Shaping a minibinder for CDP-paratose 2-epimerase

The starting design was an 89-residue minibinder of three helices, with a strongly acidic stretch where helix 1 led through a loop into helix 2. It had no well-defined position on its target, bacterial CDP-paratose 2-epimerase. All structures and binding effects described here were predicted by a model, so experiments might show something different.

Target sequence: MRLHQLHRTTWLPIRVETAFDFFCDPVNLQKITPPELDFSLRENAPGEMGEGTEIEYRMRLWGLPIAWKSRIEDWCPDQSFTDTALKSPYRLWHHRHFLVADRSGTTMIDLVNYALPLWPFGELAHPIVRRQLRRIFDYREMTIQQLLGIQIAQGPSSAYQAA

Starting binder sequence: DESEELRRELKEVLEKYEKLLERFKEETKDDDEEEEEDLEEFKEGIDFFERFEDEVDDNGGGSSKSIKKLIDYADFFMRLMKIVIKQLS

The predicted pose of the binder on its target:
Amino acid sequence: MRLHQLHRTTWLPIRVETAFDFFCDPVNLQKITPPELDFSLRENAPGEMGEGTEIEYRMRLWGLPIAWKSRIEDWCPDQSFTDTALKSPYRLWHHRHFLVADRSGTTMIDLVNYALPLWPFGELAHPIVRRQLRRIFDYREMTIQQLLGIQIAQGPSSAYQAA
Amino acid sequence: DESEELRRELKEVLEKYEKLLERFKEETKDDDEEEEEDLEEFKEGIDFFERFEDEVDDNGGGSSKSIKKLIDYADFFMRLMKIVIKQLS
């Protein structure tokens, strides 16, 4: 199994509590996902997120219907949480969210550790997957600016970038 | 024999894949350094797979079956890359 990592750092001119509340609302996750993925929460969507909360989605990837189930772990209000895939096309998907109060805003750090299925054969798809992930996070950042009426600042997308 | 023929077919498919990956990098304007690292990682995985097959290649026939799978997946992912390129053009 080969582990891949995606790292995004973004500064938001909003309070950490506001940012955390935004990202913990599953309805907002649907709003910030690229429309070509046809992303939707399944009918059993939770009202609030917390430790152990399970969220089911469906989406389409290049026309293929995808079922996804996540569990929320490492729940630290106003600081962090982890989105761990219980069911997904990935062999492993572990998306850590960190939020740090920074001046009058919030530094948001997204750290995704993922593995493709069917190693080593699945590695053939990694260029496509990485481009799709970049599209997803770029869209997320653009849409956050629009929904919240704010101007964000991006950090580098490499793992060696420090605060 | 059949195993040798499959390995030649695999080589041809992987060469086509490498060429298409280079075009994919150009058409998508992705971070070129990361894309080249992915290709190198892919080649290392293939080398590992070939050595693993040699070690597990016994009366089970797993070597030929694994090569056929790799060919099929390479063809499938090349089709996906072409779709992505077409959507961008």

Each trial applied one or more substitutions to the running best, which at first was the starting design.

Trial 1. The substitution Q87E, near the end of binder helix 3, left predicted binding about the same. It exchanged a neutral amide for a negatively charged group of similar size. Neither version could be placed reliably on the target, so this charge alone did not establish an interface, and it was not kept.

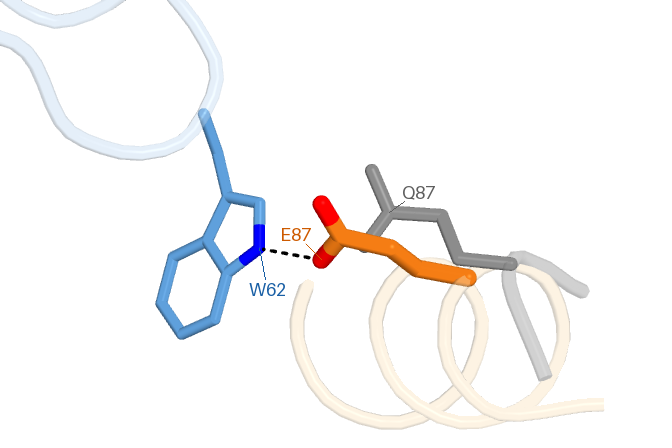
Q87E beside target Trp62, with the old side chain in gray, the new one in orange and the target in blue. In every panel, a dashed line is a polar contact in that particular model; a bond that most other predictions lack is treated as absent in the text.

Trial 2. With K29Y in the loop, F49H in helix 2 and S66E in helix 3, the design was predicted to bind worse. The set made the binder more negative, added an aromatic ring to the loop and replaced a hydrophobic ring with a polar one. There was still no dependable complex from which to tell which change mattered, and the starting design remained the running best.

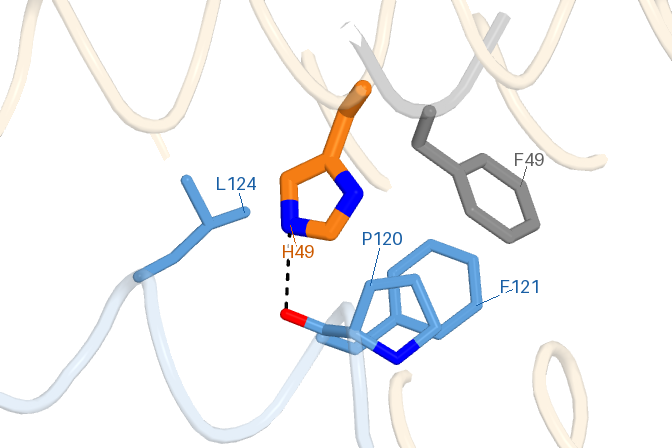
F49H near target Pro120, Phe121 and Leu124, with the old binder superimposed on the new pose.

Trial 3. F48L in helix 2, together with L70S and Q87G in helix 3, also made predicted binding worse. The first two reduced hydrophobic bulk, and both serine and glycine tend to weaken helices. Either effect could have contributed, but placement stayed uncertain and no contacts supported one explanation over the other. The set was dropped.

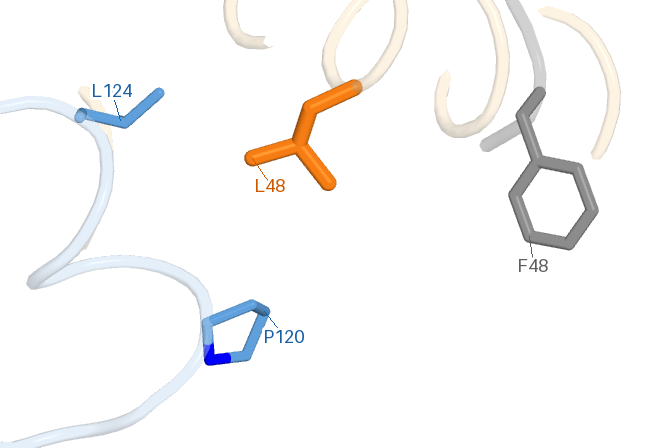
F48L near target Pro120 and Leu124, with the old binder overlaid on the new pose.

Trial 4. F42S, a single substitution in helix 2, gave a design that was predicted to bind worse. A large aromatic side chain became a small polar one, plausibly removing surface useful for packing within the binder or against the target. Without a settled complex, the two possibilities could not be separated. The binder kept Phe42.

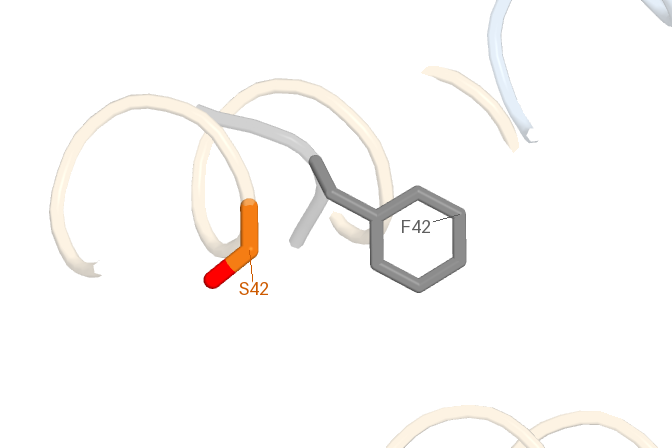
F42S, with the old binder superimposed on the new pose and no target residue near enough to draw.

Trial 5. The combination of D30Y in the loop with D38W and E41Q in helix 2 was predicted to bind worse. All three removed a negative charge, and two introduced bulky rings. The acids may have been useful or the rings hard to accommodate, but neither design docked convincingly enough to say. The running best was unchanged.

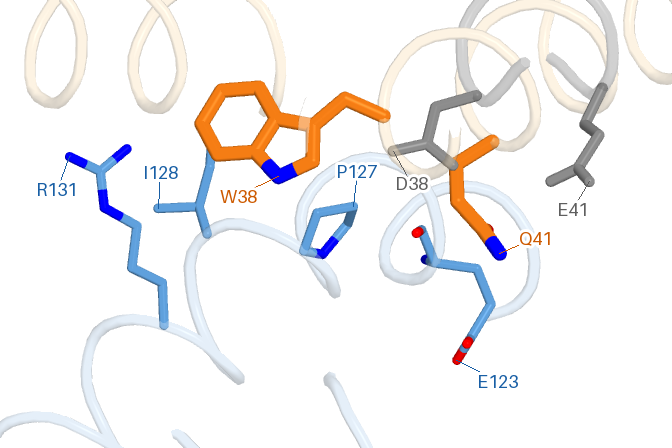
E41Q and D38W near target Glu123, Pro127, Ile128 and Arg131, with the old binder overlaid on the new pose.

Trial 6. Y17F, alone in helix 1, led to worse predicted binding. Phenylalanine differs from tyrosine only in lacking the hydroxyl, so the result suggested a role for that group, perhaps as a hydrogen bond donor. No partner could be identified while the binder's position remained unresolved. Binder Tyr17 was retained.

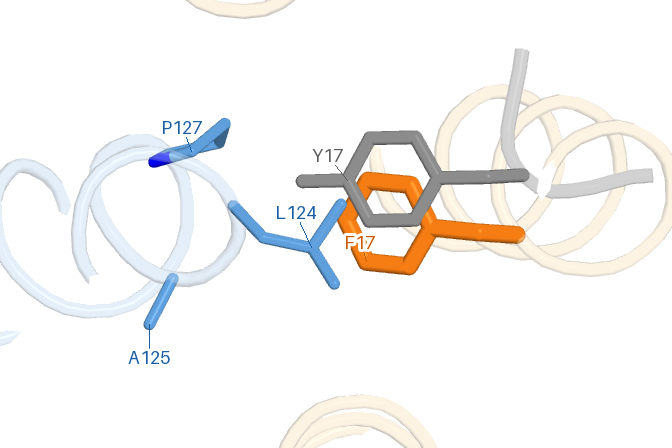
Y17F beside target Leu124, Ala125 and Pro127.

Trial 7. A variant carrying D30W in the loop and E35V and D38V in helix 2 was predicted to bind worse. Three acids became hydrophobic residues, two of them valines, whose branching next to the backbone suits a helix poorly. Lost charge and a less stable helix were both possible causes, though there were no trustworthy contacts to check. The variant was set aside.

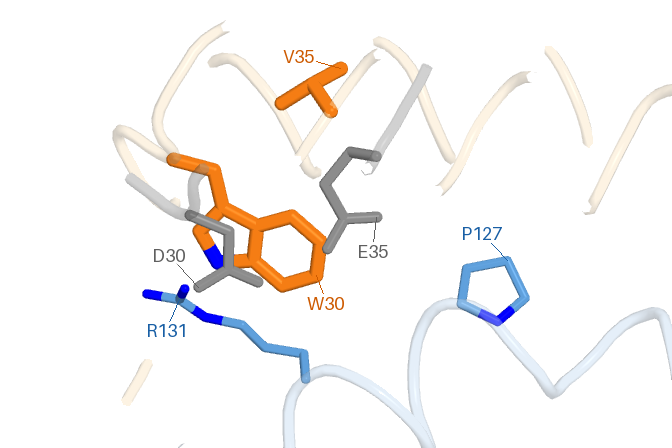
D30W and E35V near target Pro127 and Arg131, with the old binder superimposed on the new pose.

Trial 8. D31Y in the loop, with D38M and F48V in helix 2, likewise worsened predicted binding and was not carried forward. The binder again found no definite position. As in trials 5 and 7, binder Asp38 and a loop aspartate had been removed, and as in trial 3, Phe48 had been made smaller. The pattern hinted that these residues were useful, although none had been changed alone.

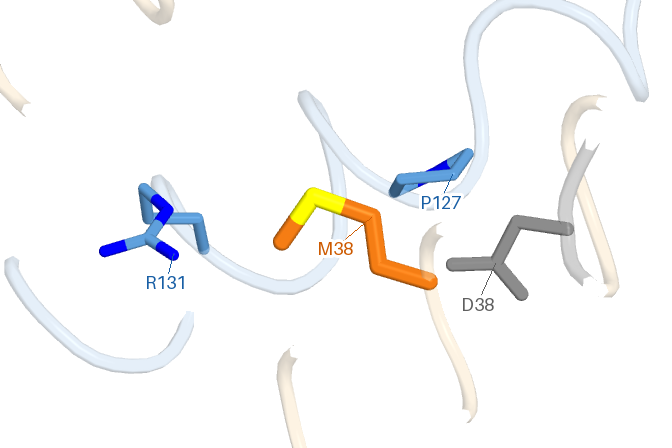
D38M near target Pro127 and Arg131, with the old binder overlaid on the new pose.

Trial 9. With F77M, V84G and Q87E, all in helix 3, the design was predicted to bind far better. The binder now took up a well-defined position. Its Met77 lay against target Gly122 and Leu124, its Gly84 grazed target Trp62 and Ile128, and its Glu87 rested on Trp62. A flexible methionine in place of a rigid ring, along with removal of the valine side chain, may have let the helix settle closer to this largely hydrophobic surface. Q87E had made little difference alone, which pointed to a need for at least one of the other substitutions without showing which. All three were carried into the new running best.

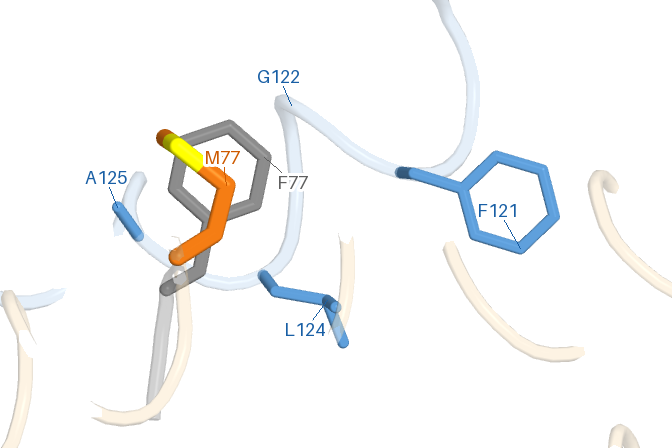
F77M among target Phe121, Gly122, Leu124 and Ala125, with the old binder superimposed on the new pose.

Trial 10. E34D in the loop, plus M81R and L88V in helix 3, made predicted binding far worse. In the running best, binder Glu34 formed salt bridges with target Arg130 and Arg134, Met81 sat against target Pro127 and Ile128, and Leu88 met target Ile128, Arg131 and Gln132. The variant could no longer be placed reliably and was discarded. Arginine at position 81 would have brought positive charge to a hydrophobic patch bordered by target arginines, while the other two substitutions shortened contacting side chains. Their separate costs could not be determined.

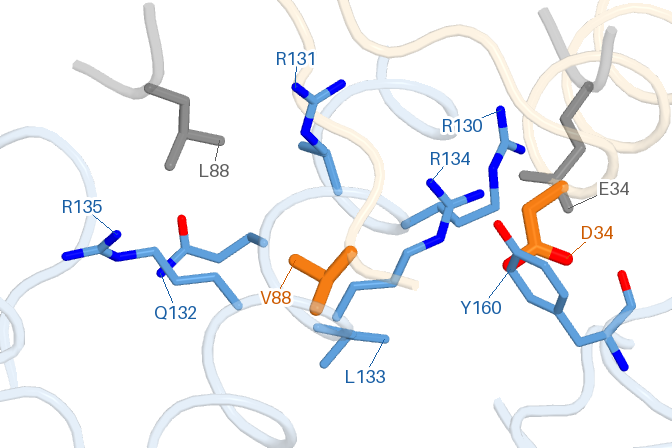
L88V and E34D near target Arg130, Arg131, Gln132 and Arg134, with the variant overlaid on the earlier design's pose.

Trial 11. Combining Y17F in helix 1, E34D in the loop and E41W in helix 2 gave a design predicted to bind far worse. Beforehand, binder Tyr17 touched target Leu124, Glu34 paired with target Arg130 and Arg134, and Glu41 formed a salt bridge with target Arg2. Afterward, no dependable arrangement remained. Tryptophan would have relieved any repulsion from nearby target Glu123, but at the price of a salt bridge and much added bulk. Y17F had already been unfavorable alone in the starting design and may have contributed here too. None of these substitutions was kept.

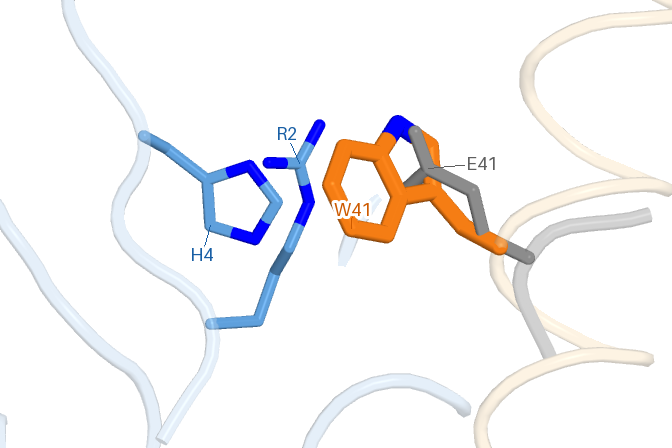
E41W near target Arg2 and His4, with the variant superimposed on the earlier design's pose.

Trial 12. After the single substitution Y73L in helix 3, the design was predicted to bind better. Binder Tyr73 had touched target Leu118 and Phe121, whereas the smaller leucine touched only Phe121, and the binder shifted. Binder Asp31 and Asp38 gained salt bridges to target Arg131, and Glu41 gained a hydrogen bond to target His126. In helix 1, binder Leu10, Val13 and Leu21 lost their respective contacts with target Phe121, Leu124 and Pro127. The benefit therefore seemed indirect, with less bulk at one site allowing better polar pairing elsewhere. This design became the running best.

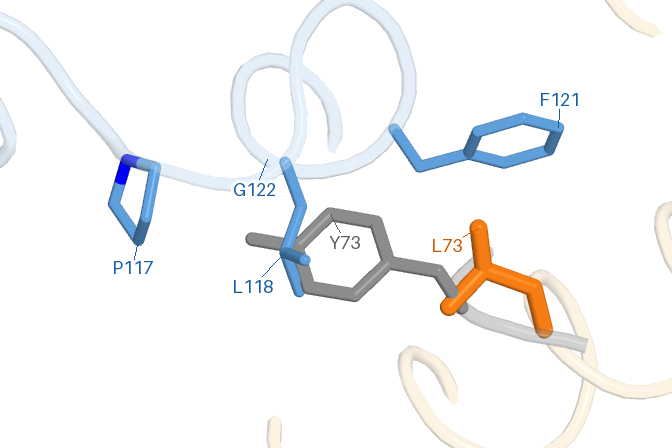
Y73L beside target Pro117, Leu118, Phe121 and Gly122.

Trial 13. E34G, in the loop just before helix 2, produced better predicted binding. Since the shift in trial 12, binder Glu34 had only brushed target Arg130 and Arg134, and glycine made similarly faint contact with Arg131 and Arg134. The gains appeared at its neighbors: binder Asp31 and Glu33 formed backbone hydrogen bonds with target Arg131, and Glu33 settled against target Arg134. Glycine permits backbone angles that are difficult for glutamate, or for the aspartate tried earlier, and probably let the loop fit around the arginines. The substitution joined the running best.

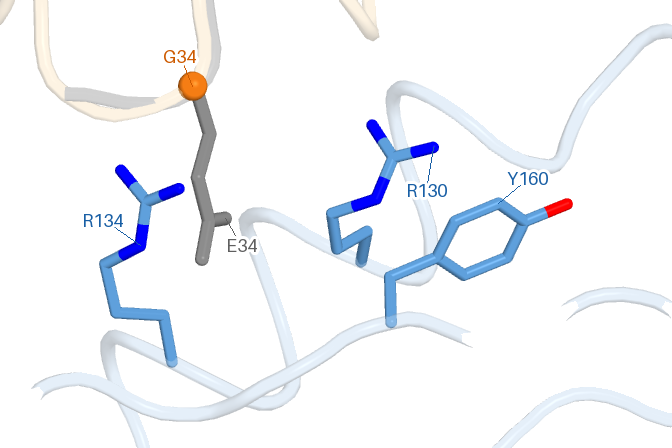
E34G beside target Arg130, Arg134 and Tyr160.

Trial 14. E55N in helix 2, with L70S and D75K in helix 3, yielded a design predicted to bind far worse. Binder positions 55 and 75 had no persistent target contact before or after, and Ser70 still touched target Phe121, though with less hydrophobic surface than leucine offered. The binder shifted, and its Asp31 lost the backbone hydrogen bond to target Arg131 and salt bridges to Arg131 and Arg134. New contacts from binder Leu21 to target Pro127 and from binder Asp30 to target Arg131 apparently did not compensate. Poorer packing or reduced negative charge could have been responsible, and the set was rejected.

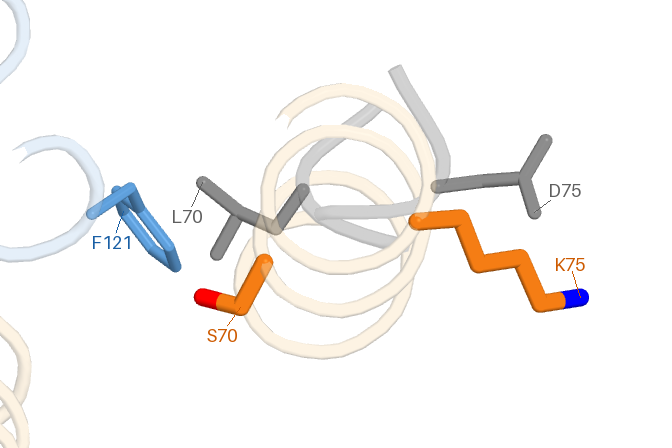
L70S and D75K, shown with target Phe121.

Trial 15. Predicted binding was far worse with F49I and D58N in helix 2 and A74I in helix 3.
Binder Ile49 kept the contact that phenylalanine had made with target Leu124 and also reached Phe121. Binder Ala74 had fitted against target Phe121, but the larger isoleucine only skimmed Leu124. Position 58 made no lasting contact in either form. Binder Phe24 lost target Pro127, and Asp31 lost its bonds to target Arg131, while binder Leu21, Thr28 and Asp30 gained contacts. Crowding near target Phe121 may have disturbed the wider interface, although no substitution was isolated. The running best stayed as it was.

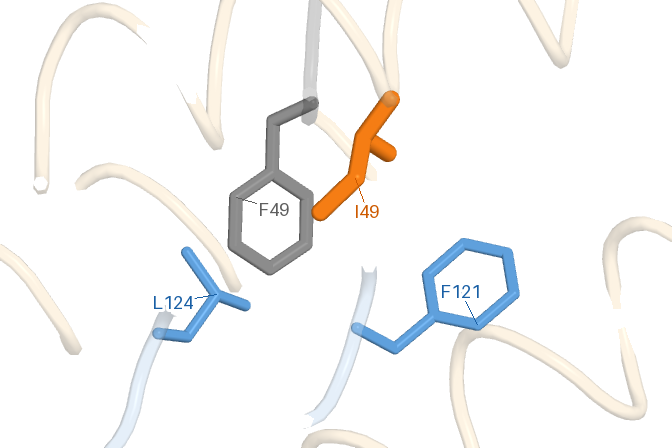
F49I near target Phe121 and Leu124, with the old binder overlaid on the new pose.

The overall best was the design from trial 13, carrying E34G, Y73L, F77M, V84G and Q87E. It had a confidently modelled interface and was predicted to bind far better than the starting design.

Final binder sequence: DESEELRRELKEVLEKYEKLLERFKEETKDDDEGEEEDLEEFKEGIDFFERFEDEVDDNGGGSSKSIKKLIDLADFMMRLMKIGIKELS

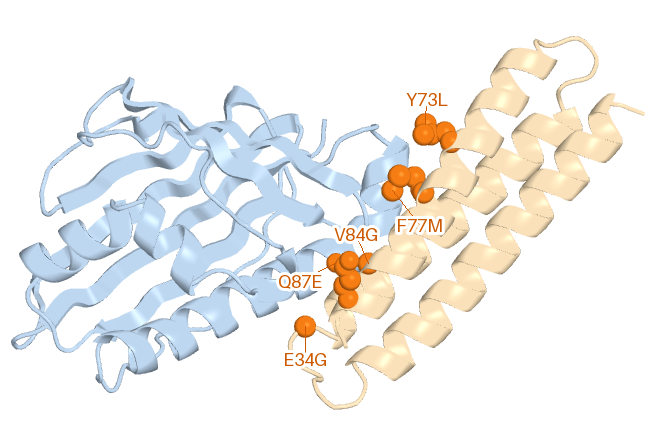
The final complex, with the target in pale blue, the binder in pale orange and side chains that differ from the start as orange spheres.

On the hydrophobic part of this target, the predictions favored close packing without excess bulk. Binder Phe48, Phe52, Leu70, Leu73, Ala74 and Met77 gathered around target Phe121, with leucine preferred to tyrosine at position 73. Binder Phe24, Phe42, Phe49, Met81, Ile85 and Leu88 covered the patch formed by target Leu124, Pro127 and Ile128, and binder Tyr17 hydrogen bonded to the backbone of Leu124. Binder Leu80, Ile83 and Glu87 lay against target Trp62, with glycine nearby at binder position 84.

Facing target Arg130, Arg131 and Arg134, the predictions favored acids at binder positions 31, 37, 38 and 41, with a flexible Gly34 beside the backbone hydrogen bonds of Asp31 and Glu33. Binder Glu44 supplied a further acid for target Arg2. The predictions disfavored removing the binder's Tyr17 hydroxyl or replacing Phe42 with serine. On the less certain evidence of combined substitutions, they also argued against stripping the acids that faced the arginines, shrinking Phe48, placing polar or charged residues at positions 49, 70 or 81, and enlarging Ala74.